# Designing an antibody Fv against a DUF951 domain protein

A surface that mixes charged, polar and greasy side chains poses an awkward chemical problem: an antibody must cover the nonpolar parts without burying charges that have no partner. The target here, a DUF951 domain-containing protein from the Terrabacteria group, offered such a mixture across its loops, strands and helix.

Target sequence: MIPLQVGDTIRLRKPHPCGSHDWKVMRTGMDFRIQCLGCQHQAWIPRVKLERQLKEILQKTDSAEL

Starting Fv: VH: QVQLQQSGAELAKPGASVNLSCKASGYTSTSNPMHWVKQRPGQGLEWIGYIIAANGRISYNQQFKDKATLTADKSSSTAYMQLSRLTYEDSSVYYCARISFELTEGNSDDNVWGTGTTVTVSS VL: DVLMTQIPLSLPVSLGDQASISCRSSQNLPPFLGNIYLEWYLQKPGQSPKLLIYKASNRFSGVPDRFSGSGSGTDFTLKISRVEAEDLGVYYCFQNHKLPYTFGSGTKLEIK

Here is the predicted structure of the unmutated complex.
Amino acid sequence: MIPLQVGDTIRLRKPHPCGSHDWKVMRTGMDFRIQCLGCQHQAWIPRVKLERQLKEILQKTDSAEL
Amino acid sequence: QVQLQQSGAELAKPGASVNLSCKASGYTSTSNPMHWVKQRPGQGLEWIGYIIAANGRISYNQQFKDKATLTADKSSSTAYMQLSRLTYEDSSVYYCARISFELTEGNSDDNVWGTGTTVTVSS
Amino acid sequence: DVLMTQIPLSLPVSLGDQASISCRSSQNLPPFLGNIYLEWYLQKPGQSPKLLIYKASNRFSGVPDRFSGSGSGTDFTLKISRVEAEDLGVYYCFQNHKLPYTFGSGTKLEIK
Repeated sequence: MIPLQVGDTIRLRKPHPCGSHDWKVMRTGMDFRIQCLGCQHQAWIPRVKLERQLKEILQKTDSAEL
Repeated sequence: QVQLQQSGAELAKPGASVNLSCKASGYTSTSNPMHWVKQRPGQGLEWIGYIIAANGRISYNQQFKDKATLTADKSSSTAYMQLSRLTYEDSSVYYCARISFELTEGNSDDNVWGTGTTVTVSS
Repeated sequence: DVLMTQIPLSLPVSLGDQASISCRSSQNLPPFLGNIYLEWYLQKPGQSPKLLIYKASNRFSGVPDRFSGSGSGTDFTLKISRVEAEDLGVYYCFQNHKLPYTFGSGTKLEIK
């Protein structure tokens, strides 16, 4: 599936109500914790739903930082 | 317990500017936006914009982009709106409102309105 | 911009009646992460607006259970099961799904 890591910056197809499309991956696993880069709100989203909503990976975290 | 104290009524001439303030008291997150809303006498509500004090993010309704300027001071928990080049159409009550983008059950602090500031533009 | 149209503009009632207020958006308001970002406010005479319903159907803190919200897509409804005198005023729907945020035109609930 799509290889997302903590620290990655992603763009979703639809914006958060604040107007921002862009999120930082805060936690991976069965569900993802993501933080809106526009307003700092954090949300949980299931992997399947996240992968459906994903428009673009804006920046990958380097593996060496993990 | 969060309250929004708005500045007093303003009487101004056409062409002038006014500065409105909205001070939050009690605990409130600076990551929650401060919204501004216009209501003309006897009419409905118009969303002007928001400002997030924590990161400086601002969004304007395009209709108000050249009329309103939003600023915030984190240290005093105060948001400001300047209205410029006043006309008679700017005579209204202006509300500030702390409205979370993500309201949650049982958190009354996620939606709090000030009592409004009346601006009267008259020659 | 998303236009919010309310029907009726004026709703005369007797105390104890059921009231129903409709709000229609010019664009679909689909869920974002399972939530529909539509709110209902009441503005009583001389007061600032007060939130009644958020996320289309959730009652805000302190709101009596005679208020209920429903709807999805473009059609949203606020119902008051038994109108009390304190419920009189102007009701607004508000979409905070998409910038710029927009209020509905308002529905005045008043005594027949």

Every structure and binding outcome below was computed, not measured. Residues are numbered sequentially along each chain, without an antibody numbering scheme. Each design was built on the best one so far, called the reference, and compared with it.

## Light-chain CDR1 and the other binding loops

Between the starting Fv and its light-chain L33D variant, the better predicted binder was the starting Fv. The edit put a charge in place of a greasy CDR1 side chain, but neither molecule had a reliable placement on the target, so contacts could not explain the difference.

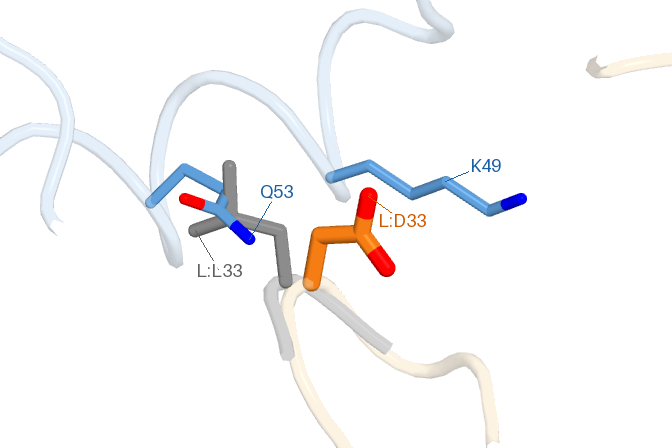
Light-chain L33D with target Lys49 and Gln53, the old binder overlaid on the new pose (in close-ups, old side chains are gray, new ones orange and target residues blue). These views use one predicted model apiece and draw its polar contacts as dashes; the discussion ignores those that don't recur across predictions.

The heavy-chain F101M design was predicted to bind less avidly than the reference. It exchanged a rigid CDR3 ring for a flexible thioether, and the binding mode remained uncertain.

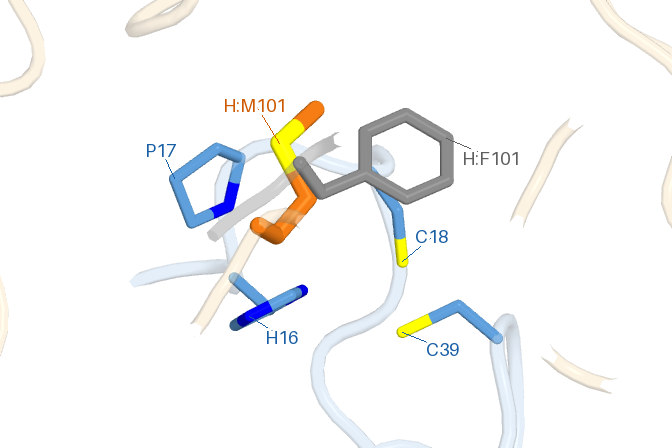
Heavy-chain F101M with target His16, Pro17, Cys18 and Cys39.

Heavy-chain Y50S with light-chain F32I+L33I+L99F was assessed against the reference, and its predicted binding was judged worse. Two aromatic rings were removed and one added, but with no dependable complex, no single edit could be blamed.

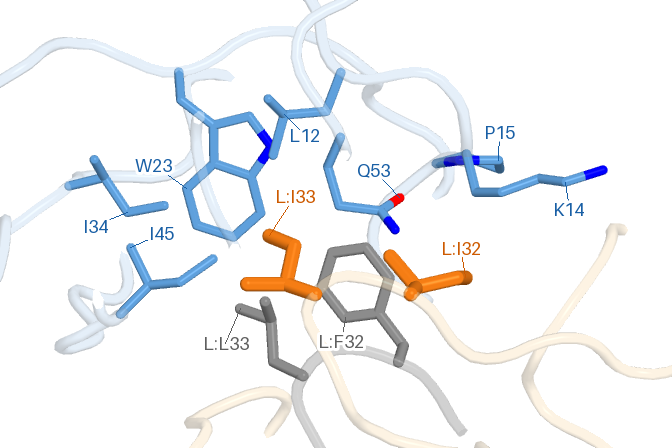
Light-chain F32I+L33I with target Leu12, Lys14, Pro15, Trp23, Ile34, Ile45 and Gln53.

Set beside light-chain L33G, the reference was modelled as the stronger binder. Glycine removes the side chain and loosens the backbone, though the unresolved pose left it unclear whether either mattered.

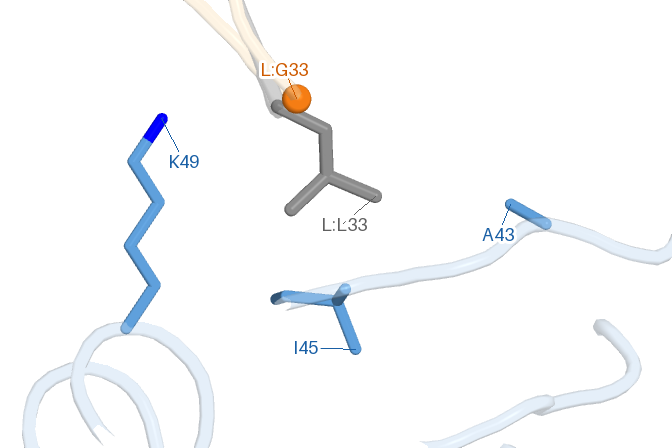
Light-chain L33G with target Ala43, Ile45 and Lys49.

Heavy-chain S31A+F101M with light-chain F32W+Y101D was expected to bind more weakly than the reference. Enlarging one ring, removing two others and adding a charge produced no settled interface to interpret.

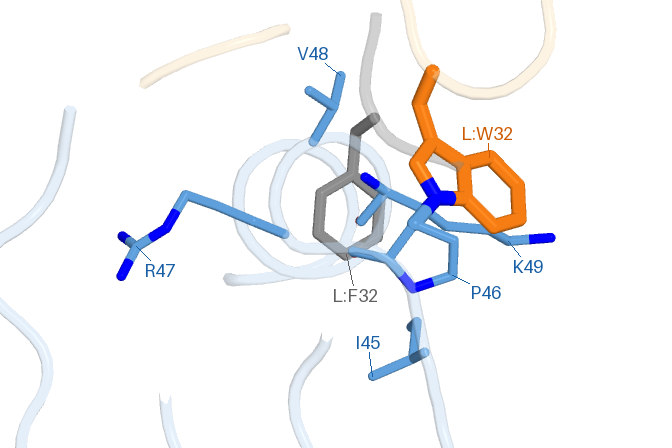
Light-chain F32W with target Ile45, Pro46, Arg47, Val48 and Lys49, the old binder overlaid on the new pose.

For heavy-chain Y50L+N55R with light-chain F32A+L99S, computed binding was judged worse. This design shed considerable nonpolar surface and also lacked a trustworthy pose, so the starting Fv remained the reference.

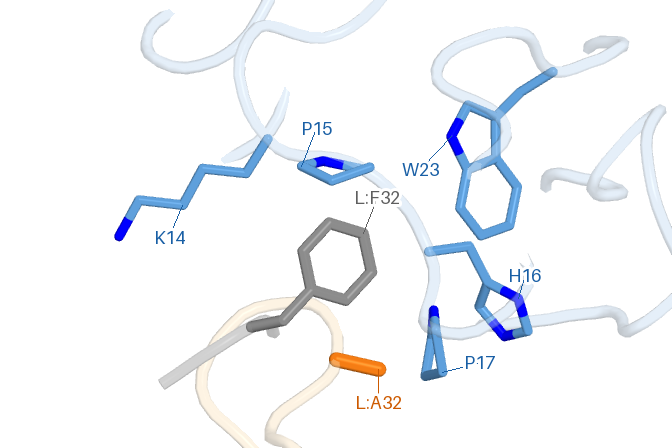
Light-chain F32A with target Lys14, Pro15, His16, Pro17 and Trp23.

## Light-chain positions 30 to 33 and accompanying edits

Of the reference and light-chain P30D, the variant was by far the better predicted binder. The Fv now had a well-defined pose, in which light-chain Asp30 formed a salt bridge with target Lys14. That pairing plausibly helped position the loop, and release from proline's backbone constraint may have contributed. This design became the reference.

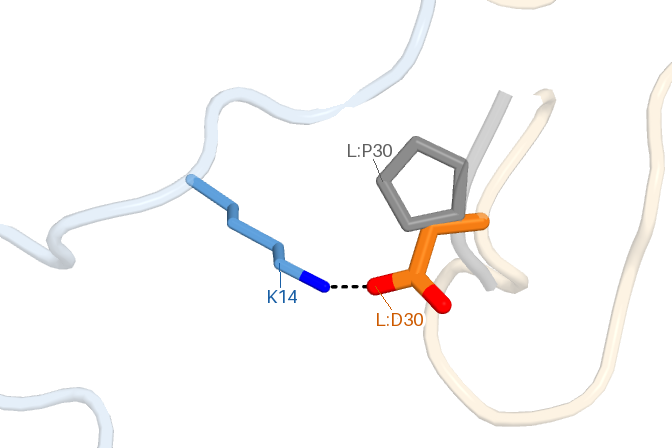
Light-chain P30D with target Lys14.

On this background, light-chain L33D was predicted to bind far less avidly than the reference. Light-chain Leu33 had rested against target Ile45, and with aspartate the pose became uncertain again. The loop, as then arranged, probably depended on that hydrophobic contact, which a carboxylate could not replace.

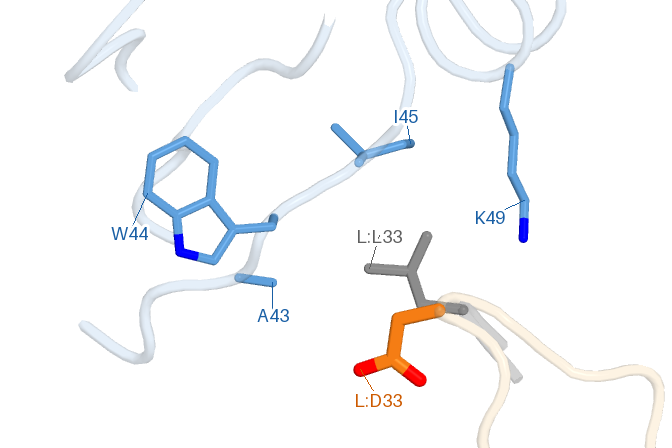
Light-chain L33D with target Ala43, Trp44, Ile45 and Lys49.

Light-chain P31F+L33D+N96I was weighed against the same reference, and its modelled binding was judged better. Light-chain Pro31 had only grazed target Lys14, whereas Phe31 spread across target Lys14, Pro15, His16, Pro17 and Trp23. Light-chain Asp33 gave up the Ile45 contact and lightly touched target Ala43 and Trp44. Light-chain Ile96, like the asparagine before it, just reached target Pro17.

The interface also shifted elsewhere. Heavy-chain Tyr50 gained contact with target Cys18, heavy-chain Phe101 exchanged target Cys39 for Pro17, and light-chain Phe32 picked up target Leu12. The hydrogen bond from heavy-chain Glu102 to target His16 disappeared, as did the light-chain Asp30 salt bridge.

Aromatic rings pack well against prolines and other rings, so the new phenylalanine may have made light-chain Leu33 dispensable. It was never tested alone, however, and all three edits passed into the new reference.

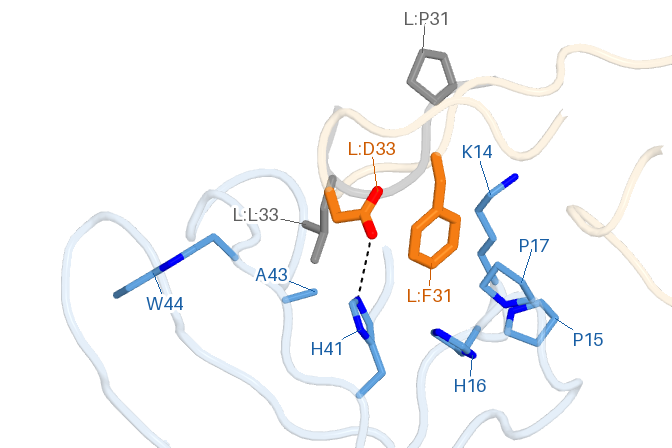
Light-chain P31F+L33D with target Lys14, Pro15, His16, Pro17, His41, Ala43 and Trp44, the old binder overlaid on the new pose.

Between the reference and heavy-chain G56N+G106S+S108A with light-chain F32L, the predictions favored the variant. The heavy-chain positions made no consistent target contact before or after. Light-chain Phe32 had lain against target Leu12, Trp23, Ile34 and Ile45. Leu32 kept Ile45, met target Lys14 and Gln53, and hydrogen-bonded through its backbone to target Lys49. The smaller side chain may have let the loop settle differently, but indirect heavy-chain effects could not be excluded. All four edits were carried forward.

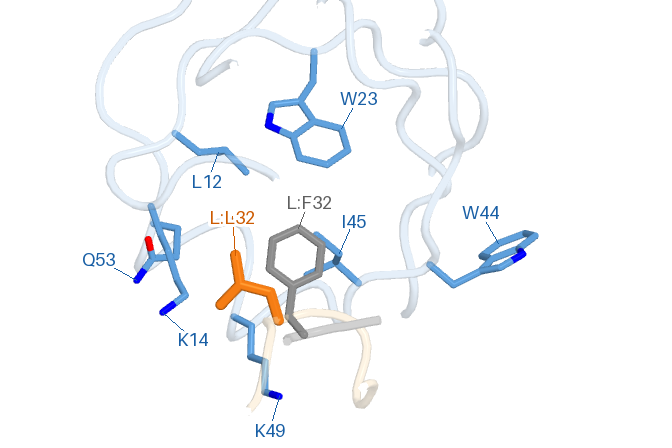
Light-chain F32L with target Leu12, Lys14, Trp23, Trp44, Ile45, Lys49 and Gln53.

## The target's Pro17 loop and His41 to Ile45 strand

Heavy-chain S31E+E102D with light-chain Y37R+L99Y was expected to bind far less avidly than the reference. Heavy-chain Ser31 had brushed target Cys39 and His41, while heavy-chain Glu102 had lain against His41 and hydrogen-bonded to the backbone of target Gln42. Light-chain Tyr37 and Leu99 had covered target Pro17 and Cys18, respectively. No reliable pose survived. The shorter acid may have fallen short of the backbone, or arginine and tyrosine may have fitted the loop poorly, but these effects could not be separated.

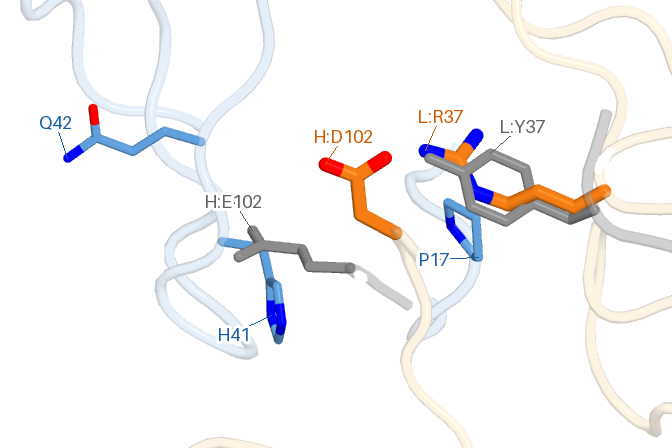
Heavy-chain E102D and light-chain Y37R with target Pro17, His41 and Gln42.

When light-chain D33R was compared with the reference, its computed binding was judged far worse. Light-chain Asp33 had sat against target Ala43, and arginine left the Fv without a clear placement. A long, positive side chain may have been crowded there or repelled by the target's basic residues.

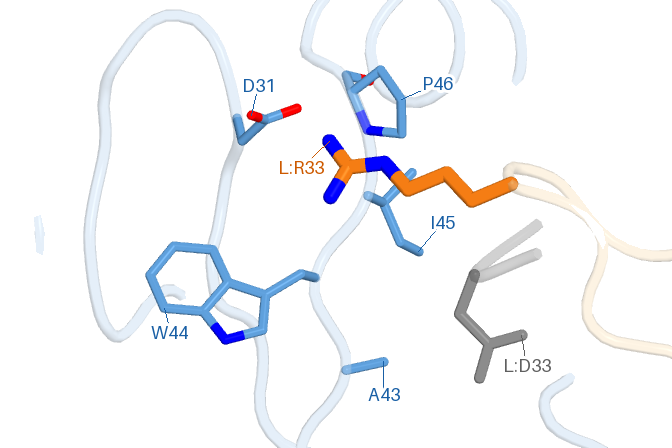
Light-chain D33R with target Asp31, Ala43, Trp44, Ile45 and Pro46, the variant overlaid on the earlier design's pose.

Of the reference and light-chain L32R+I96E+Y101K, the reference was much the better predicted binder. Light-chain Leu32 had contacted target Lys14, Ile45, Lys49 and Gln53, and light-chain Ile96 had skimmed target Pro17. Light-chain Tyr101 had both packed against that proline and hydrogen-bonded to its backbone. With all three positions charged, the pose was no longer dependable. Lost packing and repulsion from the target's lysines were plausible causes, though neither was isolated.

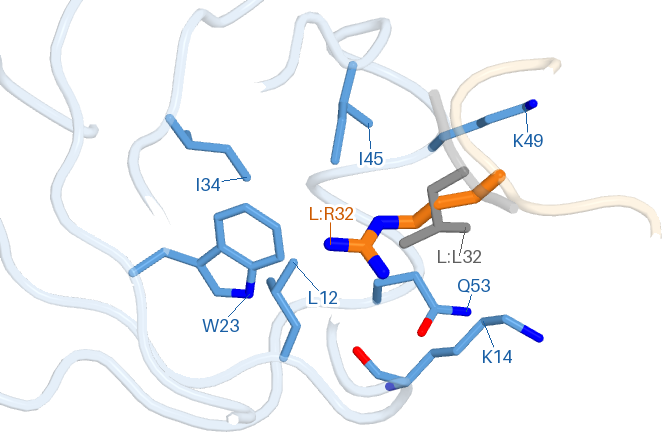
Light-chain L32R with target Leu12, Lys14, Trp23, Ile34, Ile45, Lys49 and Gln53, the variant overlaid on the earlier design's pose.

## The CDR1 loops beside target Cys39, Pro17 and His41

The heavy-chain S31A design was expected to bind about as well as the reference. Alanine kept serine's glancing contact with target Cys39 and lost the one with target His41, suggesting that the hydroxyl contributed little. The edit was not kept.

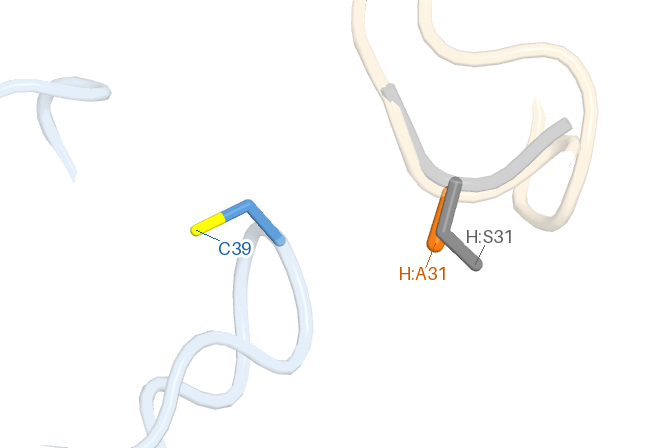
Heavy-chain S31A with target Cys39.

Light-chain Y37F was set against the reference, and its predicted binding was judged worse. Either ring packed against target Pro17, but light-chain Phe31 lost target Pro15 while heavy-chain Phe101 gained target Cys39. The direct contact did not explain the result, although the hydroxyl may have helped organize the neighboring loops. Tyrosine stayed.

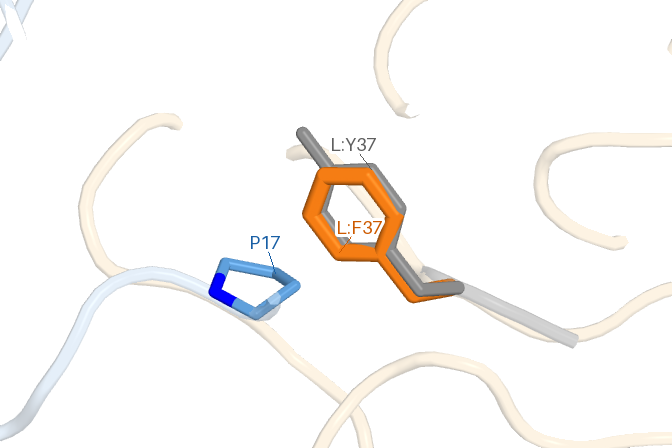
Light-chain Y37F with target Pro17.

Between the reference and heavy-chain N32E, neither was predicted to be the better binder. Asparagine had only grazed target His41, whereas glutamate hydrogen-bonded to it. The cost of stripping water from a carboxylate may have offset that bond, and the reference stood.

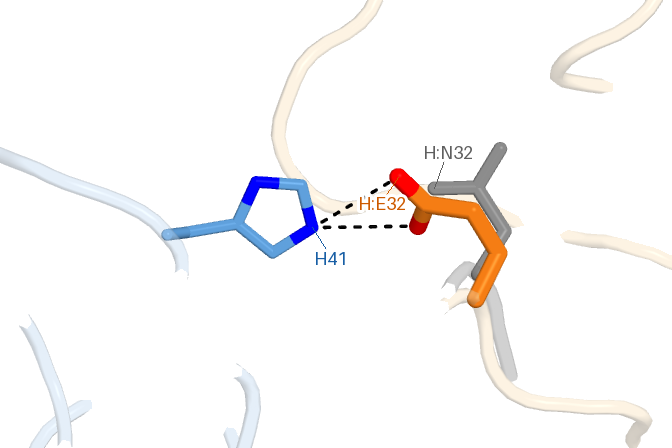
Heavy-chain N32E with target His41.

## The assembled interface

The best design combined light-chain P30D+P31F+F32L+L33D+N96I with heavy-chain G56N+G106S+S108A. It had a well-defined modelled interface and was predicted to bind far better than the starting Fv.

Final Fv: VH: QVQLQQSGAELAKPGASVNLSCKASGYTSTSNPMHWVKQRPGQGLEWIGYIIAANNRISYNQQFKDKATLTADKSSSTAYMQLSRLTYEDSSVYYCARISFELTESNADDNVWGTGTTVTVSS VL: DVLMTQIPLSLPVSLGDQASISCRSSQNLDFLDGNIYLEWYLQKPGQSPKLLIYKASNRFSGVPDRFSGSGSGTDFTLKISRVEAEDLGVYYCFQIHKLPYTFGSGTKLEIK

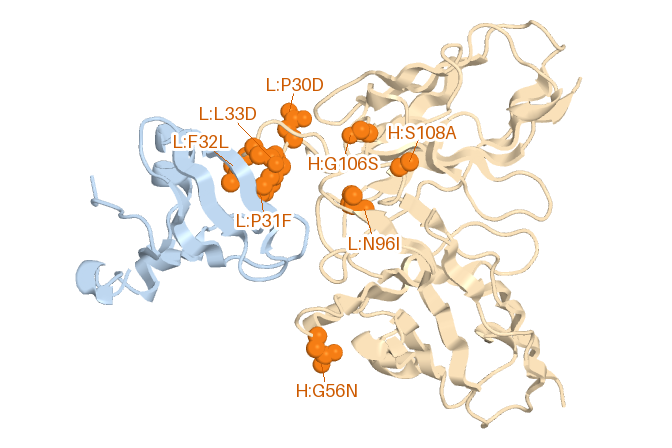
The whole final complex, with the target pale blue, the binder pale orange and side chains that differ from the start as orange spheres.

## What this target wants

The predictions favored nonpolar cover for the target loop from Lys14 to Cys18, supplied by light-chain Phe31, Tyr37, Leu99 and Tyr101 and heavy-chain Tyr50 and Phe101. Aromatic rings dominated, and tyrosine was preferred to phenylalanine at light-chain position 37. Alongside, light-chain Leu32 provided an aliphatic contact with target Ile45, and heavy-chain Ile52 and Arg57 lay against target Cys39 and Gly38, respectively.

Polar contacts went largely to the target backbone: light-chain Tyr101 to Pro17, and heavy-chain Tyr50 to Cys18, Asn55 to Gly38 and Glu102 to Gln42. Light-chain His97 hydrogen-bonded to target Lys14. Aspartate at light-chain position 30 brought a large predicted gain, although its salt bridge did not persist. Many of these residues were never varied alone, so their importance was inferred mainly from the modelled structure.

The predictions argued against arginine at light-chain position 33 and against charging several packing positions at once. They supported aspartate at position 33 only in company with light-chain P31F+N96I. Heavy-chain positions 31 and 32 tolerated the single edits tried but offered no gain, even with an added hydrogen bond.